Client: The target is the DNA mimic protein DMP12: MNEHNLLIFCLKDNVSISEYTEMIDWAYKNIQSETVVEITENQIIEYQNRGLWRLVSEITDNWLFGPSEGDWLIDKESILAVKEKLQNSDFSTEPLVKNIIHVLEYAIKNEKTVIFHF
The starting minibinder is: ETAQARLARALGISKEAIRERFGEKKFGDRTIAEIIRIAESLPPEARQIILDILEKNIRLAEVARAEGIKNPAFDETAEELAEARRIVRELRQ

Structure prediction before any mutation:
Amino acid sequence: MNEHNLLIFCLKDNVSISEYTEMIDWAYKNIQSETVVEITENQIIEYQNRGLWRLVSEITDNWLFGPSEGDWLIDKESILAVKEKLQNSDFSTEPLVKNIIHVLEYAIKNEKTVIFHF
Amino acid sequence: ETAQARLARALGISKEAIRERFGEKKFGDRTIAEIIRIAESLPPEARQIILDILEKNIRLAEVARAEGIKNPAFDETAEELAEARRIVRELRQ
Repeated sequence: MNEHNLLIFCLKDNVSISEYTEMIDWAYKNIQSETVVEITENQIIEYQNRGLWRLVSEITDNWLFGPSEGDWLIDKESILAVKEKLQNSDFSTEPLVKNIIHVLEYAIKNEKTVIFHF
Repeated sequence: ETAQARLARALGISKEAIRERFGEKKFGDRTIAEIIRIAESLPPEARQIILDILEKNIRLAEVARAEGIKNPAFDETAEELAEARRIVRELRQ
């Protein structure tokens, strides 16, 4: 069963996992964590239509990034740039985007990788 | 490993060369028809990577139509989506 394979997340500070598949498993087991944002297929489509994922893709160096394939934001500079794009956008007050910004802020503070798992 | 890393390896180029090979327009901004043309031009291993992602795009378009969601990026008709699925099946063979 695929219970929403659509996540934006980072690991909590005290979690030591380095393998990608295990990180995904952790996120699904910890869906209530402040560092895990679950996104429905309808939300992915809506925000693609409104240009949200394009704002993120302007920062990533991943040609394949989009609603059907996510990306990793590894370095602090990339994570910060995405956060600033979202904060300055028309999306900044929407609950989903506020949750995404919170994950980015957490990752900056705690030096975590942010994973877009679409 | 990201799909971009796998695609680069399948093509024998660096990840940084992907944009030079495919241009500045990112995959997520392309139509299903454009992606099909890209897949047709690729050797088999690289083609399968693109087709896997294309099927996800087709599914999202099908969901959008079923839910009544307007999506300019995926506004294909039911007939166009069915044809895209037939073409994908052909290209995988």

Consultant: Every structure and outcome here is computed, with no binding measurements behind it.

Client: What is your estimate for the binder swaps Ile53→Tyr and Glu67→Tyr: stronger, weaker or unchanged binding?

Consultant: Much weaker, by this prediction, with no reliable placement. In binder helix 4, Ile53 rests against target Leu64, while Glu67 grazes target Asn42. Tyrosine may be too bulky, but neither swap is tested alone.

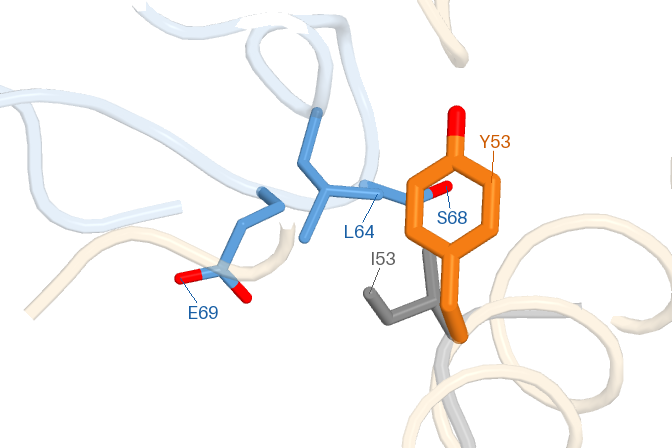
Ile53→Tyr overlaid on the earlier pose, old side chain gray and new orange, with target Leu64, Ser68 and Glu69 blue. These views use one predicted model apiece and draw its polar contacts as dashes; the text goes by what most predictions agree on, which may be fewer bonds.

Client: Verdict on Asn71→His and Pro72→Thr?

Consultant: Predicted detrimental. The original loop sets Asn71 against target Ile45 and Asn49; the variant's position is uncertain. Losing proline may loosen that loop.

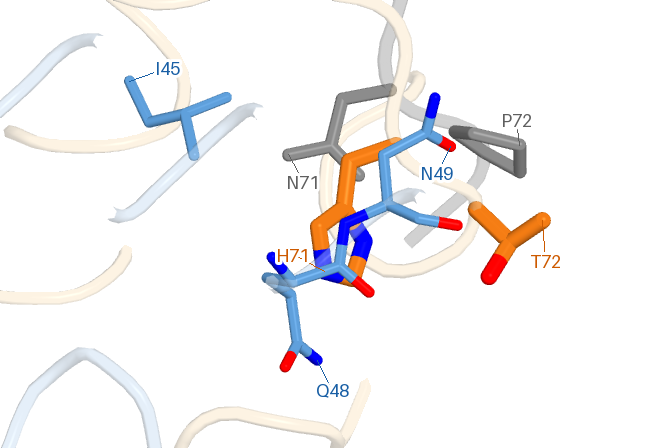
Asn71→His and Pro72→Thr on the earlier pose, near target Ile45 and Asn49.

Client: Do Phe27→Met and Glu76→Ala make a better binder?

Consultant: Yes, as modelled, and this becomes the running best. Loop residue Met27 keeps the backbone hydrogen bond to target Trp63 and nestles against Trp63 and Leu64, perhaps fitting more flexibly than a ring. Binder position 76 has no lasting contact either way, so the credit is unclear.

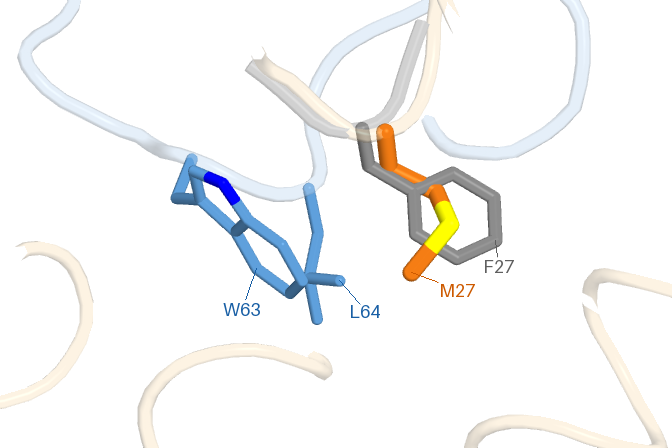
Phe27→Met beside target Trp63 and Leu64.

Client: True or false: Lys70→Asn with Asn71→Tyr strengthens binding.

Consultant: False; predicted binding is essentially unchanged, so neither stays. Binder position 70 still bonds to target Asn49 through its backbone, which may explain its tolerance. Tyr71 lies against target Ile45 and Gln48 but gives up a hydrogen bond.

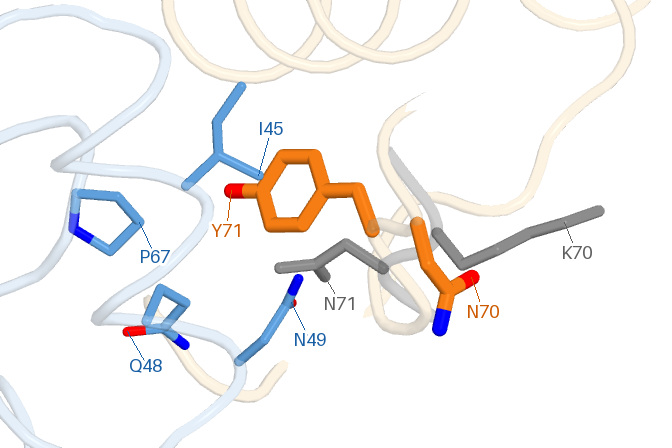
Lys70→Asn and Asn71→Tyr near target Ile45, Gln48 and Asn49.

Client: How do you expect Phe22→Tyr, Lys26→Leu, Leu60→Val and Phe74→Leu to affect binding?

Consultant: They weaken it greatly, by this estimate, leaving no dependable pose. Binder Phe22 and Lys26 originally flank target Trp63, while Leu60 and Phe74 cover target Ile45 and Pro67. Smaller residues may leave that hydrophobic patch underfilled.

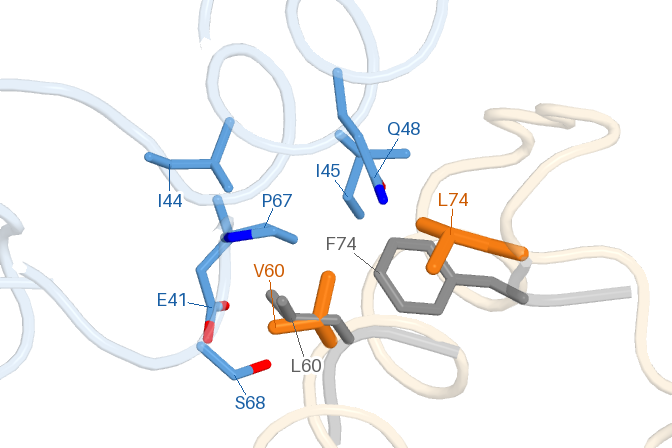
Leu60→Val and Phe74→Leu on the earlier pose, near target Ile45 and Pro67.

Client: Your verdict on Met27→Gln, Asp29→Ala, Arg59→Lys and Ile69→Ala?

Consultant: Severely detrimental in the prediction, with docking unresolved. Ala29 cannot keep the salt bridge to target Arg54, Gln27 is polar where methionine meets target Trp63 and Leu64, and Ala69 offers target Ile45 less surface. Any could contribute.

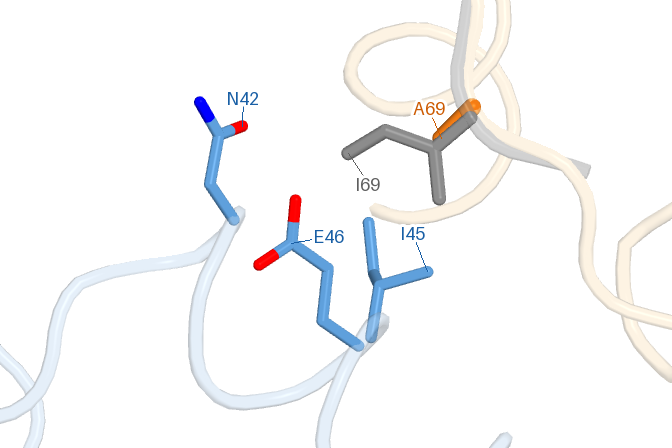
Ile69→Ala on the earlier pose, near target Asn42, Ile45 and Glu46.

Client: Is the binder better with Ala3→Leu and Val63→Lys?

Consultant: No, it is predicted to be far worse, without a trustworthy pose. Binder Ala3 meets target Glu69, and Val63 meets target Glu41 and Ile45. Leucine may crowd the first site, or lysine's charge may sit poorly against Ile45.

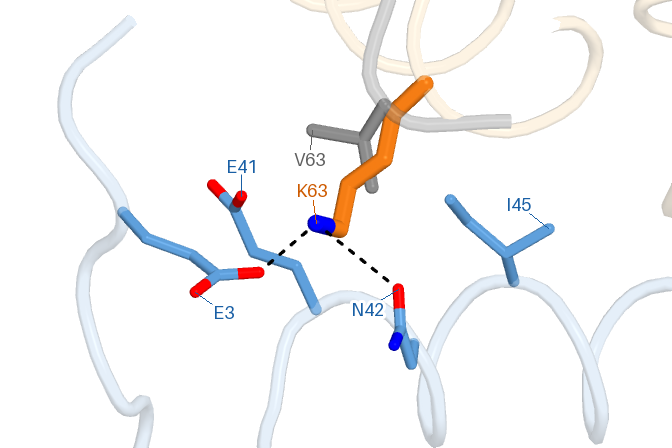
Val63→Lys near target Glu41 and Ile45.

Client: True or false: Ile18→Leu, Lys26→Asp, Ile53→Val and Ala73→Val strengthen binding.

Consultant: True, predicted binding improves, and all four join the running best. In the binder's loops, Val73 now leans on target Gln48, while Asp26 keeps a hydrogen bond to target Ser57 and may suit the nearby positive Arg54. Binder positions 18, 26 and 53 lose packing, so contacts explain the gain only partly.

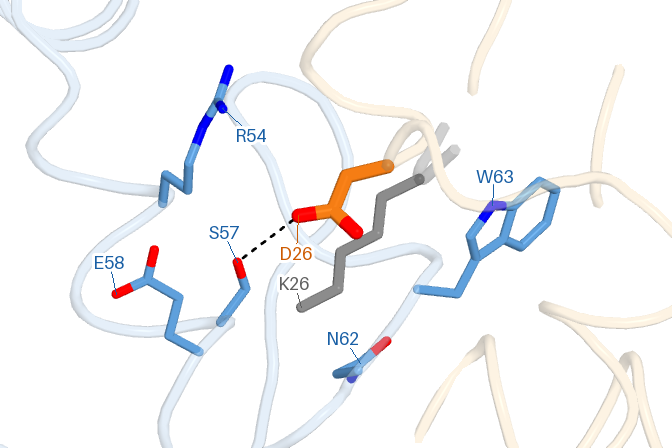
Lys26→Asp near target Arg54, Ser57 and Trp63.

Client: Do you estimate that Ala3→Val, Gln4→Leu, Asp29→Glu and Glu67→Gly strengthen, weaken or preserve binding?

Consultant: Weaken it sharply, as computed. Val3 and Leu4 in helix 1 gain contact with target Leu64, but hydrogen bonds from binder positions 4 and 29 to target Trp63 and Gln48 disappear. Gly67 lets go of target Asn42 and may destabilize helix 4.

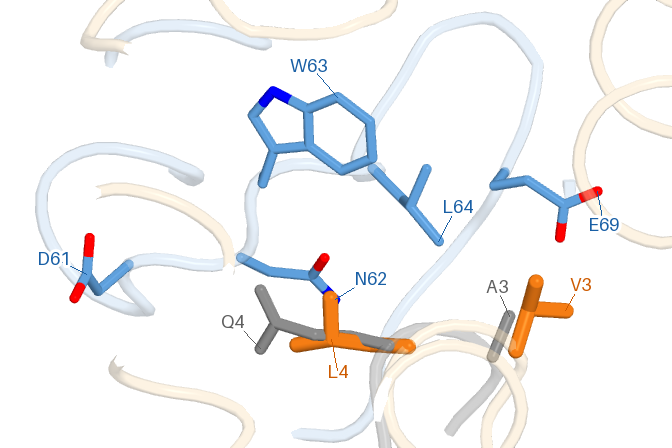
Ala3→Val and Gln4→Leu near target Trp63, Leu64 and Glu69.

Client: Verdict on Glu1→Asp, Arg19→Lys, Arg59→Val and Asn71→Met?

Consultant: Strongly detrimental, as modelled. Asp1 remains peripheral and Lys19 keeps the salt bridge to target Asp61. However, Val59 loses the bridge to target Glu41, and Met71 loses hydrogen bonds to target Ile45 and Gln48. Those polar losses plausibly matter.

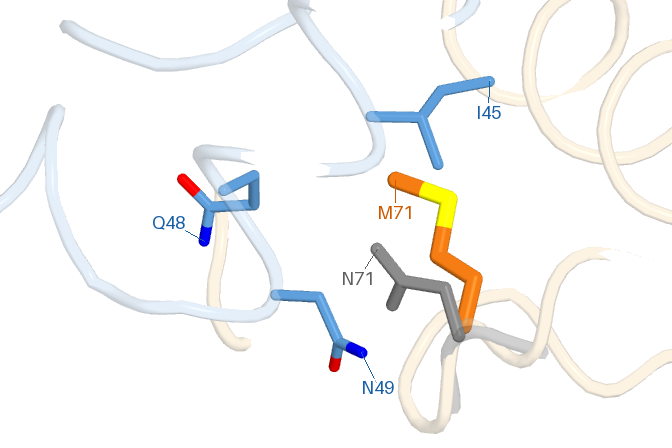
Asn71→Met near target Ile45, Gln48 and Asn49.

Client: Do Ala3→Val, Met27→Phe, Asn57→Arg and Ile69→Leu improve the binder?

Consultant: No, the prediction is much worse. Val3 and Leu69 find new contacts and Phe27 keeps methionine's, but Arg57 trades hydrogen bonds with target Ser68 for contact with Pro67. Binder Leu7 and Lys25 also release target Trp63, suggesting a shifted fit.

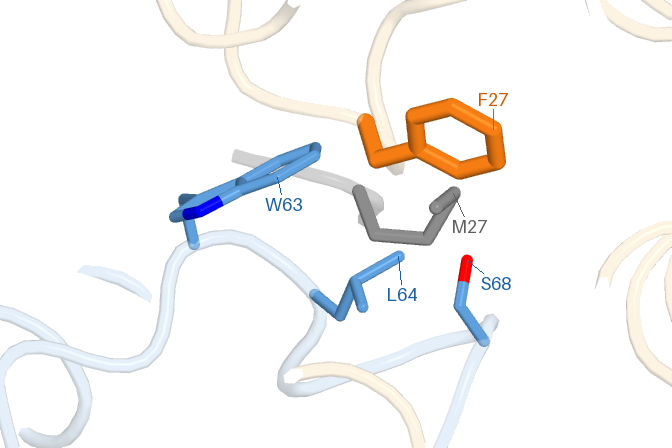
Met27→Phe near target Trp63, Leu64 and Ser68.

Client: True or false: Ala3→Lys, Gln4→Trp, Gly28→Glu and Lys56→His strengthen binding.

Consultant: False; expected binding is far weaker, and no convincing complex emerges. Beforehand, binder Gln4, Gly28 and Lys56 hydrogen-bond to target Trp63, Gln48 and Phe118, respectively. Added bulk may crowd helix 1, and the loop may need glycine's flexibility.

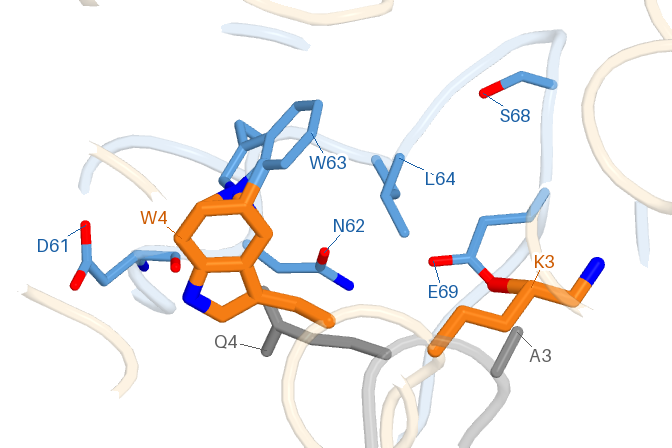
Ala3→Lys and Gln4→Trp near target Asn62, Trp63 and Glu69.

Client: What is your estimate for Lys56→Arg with Arg59→Gln?

Consultant: Much weaker predicted binding. In helix 4, Arg56 preserves contacts with target Ser68 and Phe118, whereas Gln59 reduces the salt bridge with target Glu41 to a hydrogen bond and loses target His4. The missing charge seems the likelier cause, though this trial does not isolate it.

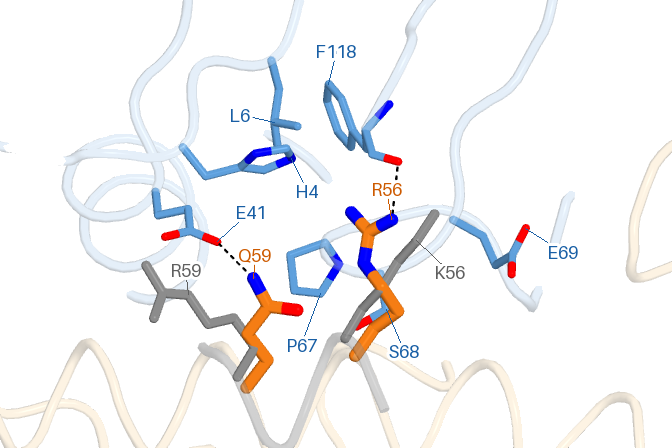
Lys56→Arg and Arg59→Gln near target His4, Glu41, Ser68 and Phe118.

Client: Verdict on Ala8→Gln, Asp29→Glu, Asn57→Arg and Ile69→Val?

Consultant: Predicted beneficial; all four enter the running best. Glu29 keeps the bridge to target Arg54, Arg57 hydrogen-bonds to target Ser68, Val69 shifts onto target Ile45, and Gln8 makes no persistent contact. Binder Lys56 also gains a bridge to target Glu69. Glu29 and Arg57 both appear in earlier losing trials, so accompanying swaps seem to matter.

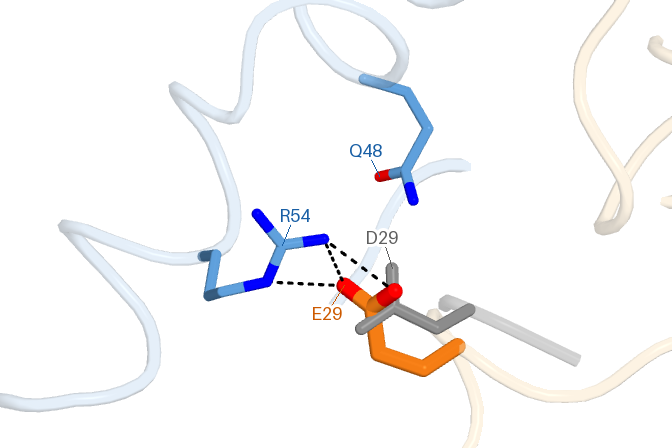
Asp29→Glu near target Gln48 and Arg54.

Client: Do Gln4→Tyr and Ala64→Tyr make it a better binder?

Consultant: No, a far worse one, as computed. Tyr4 exchanges hydrogen bonds to the target backbone at Trp63 and Leu64 for one at Asp61, while Tyr64 still meets target Ile45. Binder Leu18 and Arg19 lose target Trp63, perhaps because the rings wedge the surfaces apart.

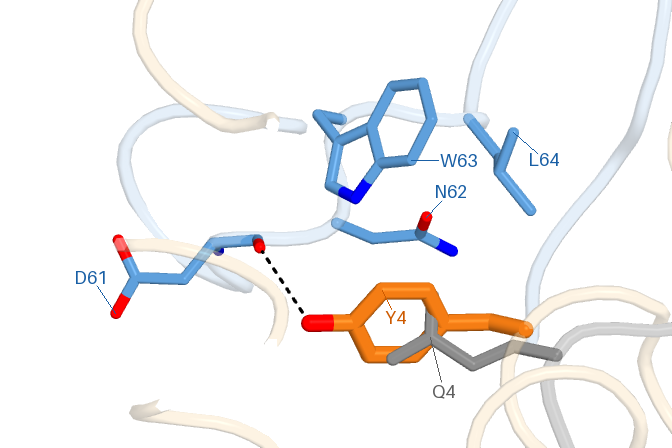
Gln4→Tyr near target Asp61, Trp63 and Leu64.

Client: True or false: Thr2→Ser, Met27→Phe, Arg57→Gln and Ala78→Pro strengthen binding.

Consultant: False; modelled binding falls steeply. Ser2 loses threonine's packing against target Tyr20 and Trp72, while Phe27 and Gln57 retain their partners. Pro78 has no stable target contact but may disrupt helix 5.

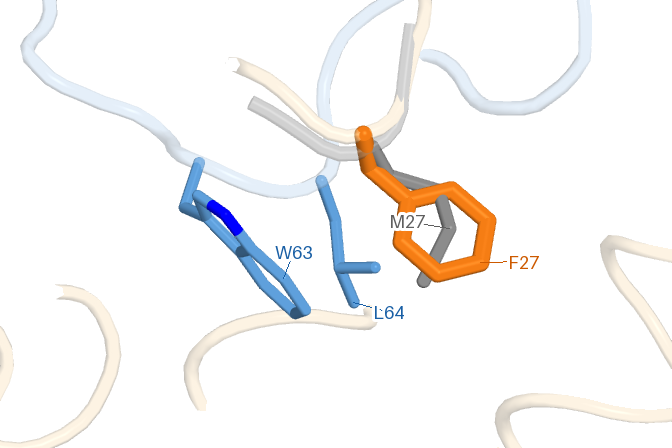
Met27→Phe beside target Trp63 and Leu64.

Client: Which design comes out best overall?

Consultant: The running best, predicted to be far better than the start, carries Ala8→Gln, Ile18→Leu, Lys26→Asp, Phe27→Met, Asp29→Glu, Ile53→Val, Asn57→Arg, Ile69→Val, Ala73→Val and Glu76→Ala: ETAQARLQRALGISKEALRERFGEKDMGERTIAEIIRIAESLPPEARQIILDVLEKRIRLAEVARAEGVKNPVFDATAEELAEARRIVRELRQ

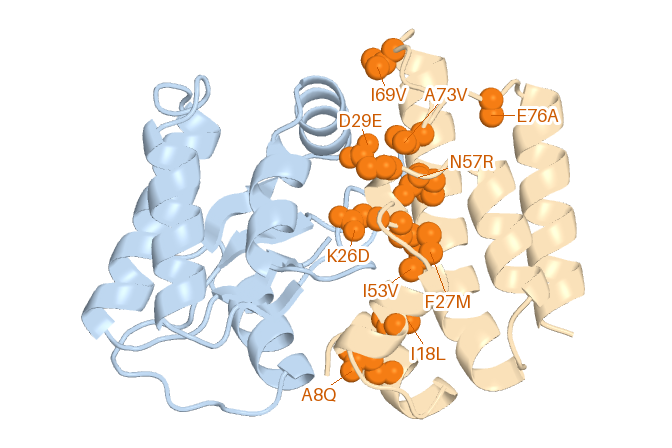
The final complex, target pale blue and binder pale orange, with changed side chains as orange spheres.

Client: What does this target want from a binder?

Consultant: The predictions favor hydrophobic cover on two patches. Binder Leu7, Leu18, Phe22, Met27 and Ile38 surround target Trp63, while binder Leu60, Val63, Ala64, Val69 and Phe74 cover target Ile45.

Around these, they favor complementary charges: positive binder residues at 19, 56 and 59 facing target Asp61, Glu69 and Glu41, and an acidic residue at 29 facing target Arg54. Binder Gln4, Asp26 and Arg57 supply hydrogen bonds.

They disfavor large rings at binder positions 4, 53 and 64, smaller residues at 60 and 74, and an uncharged 59. Every trial combines swaps, so these individual preferences remain inferences.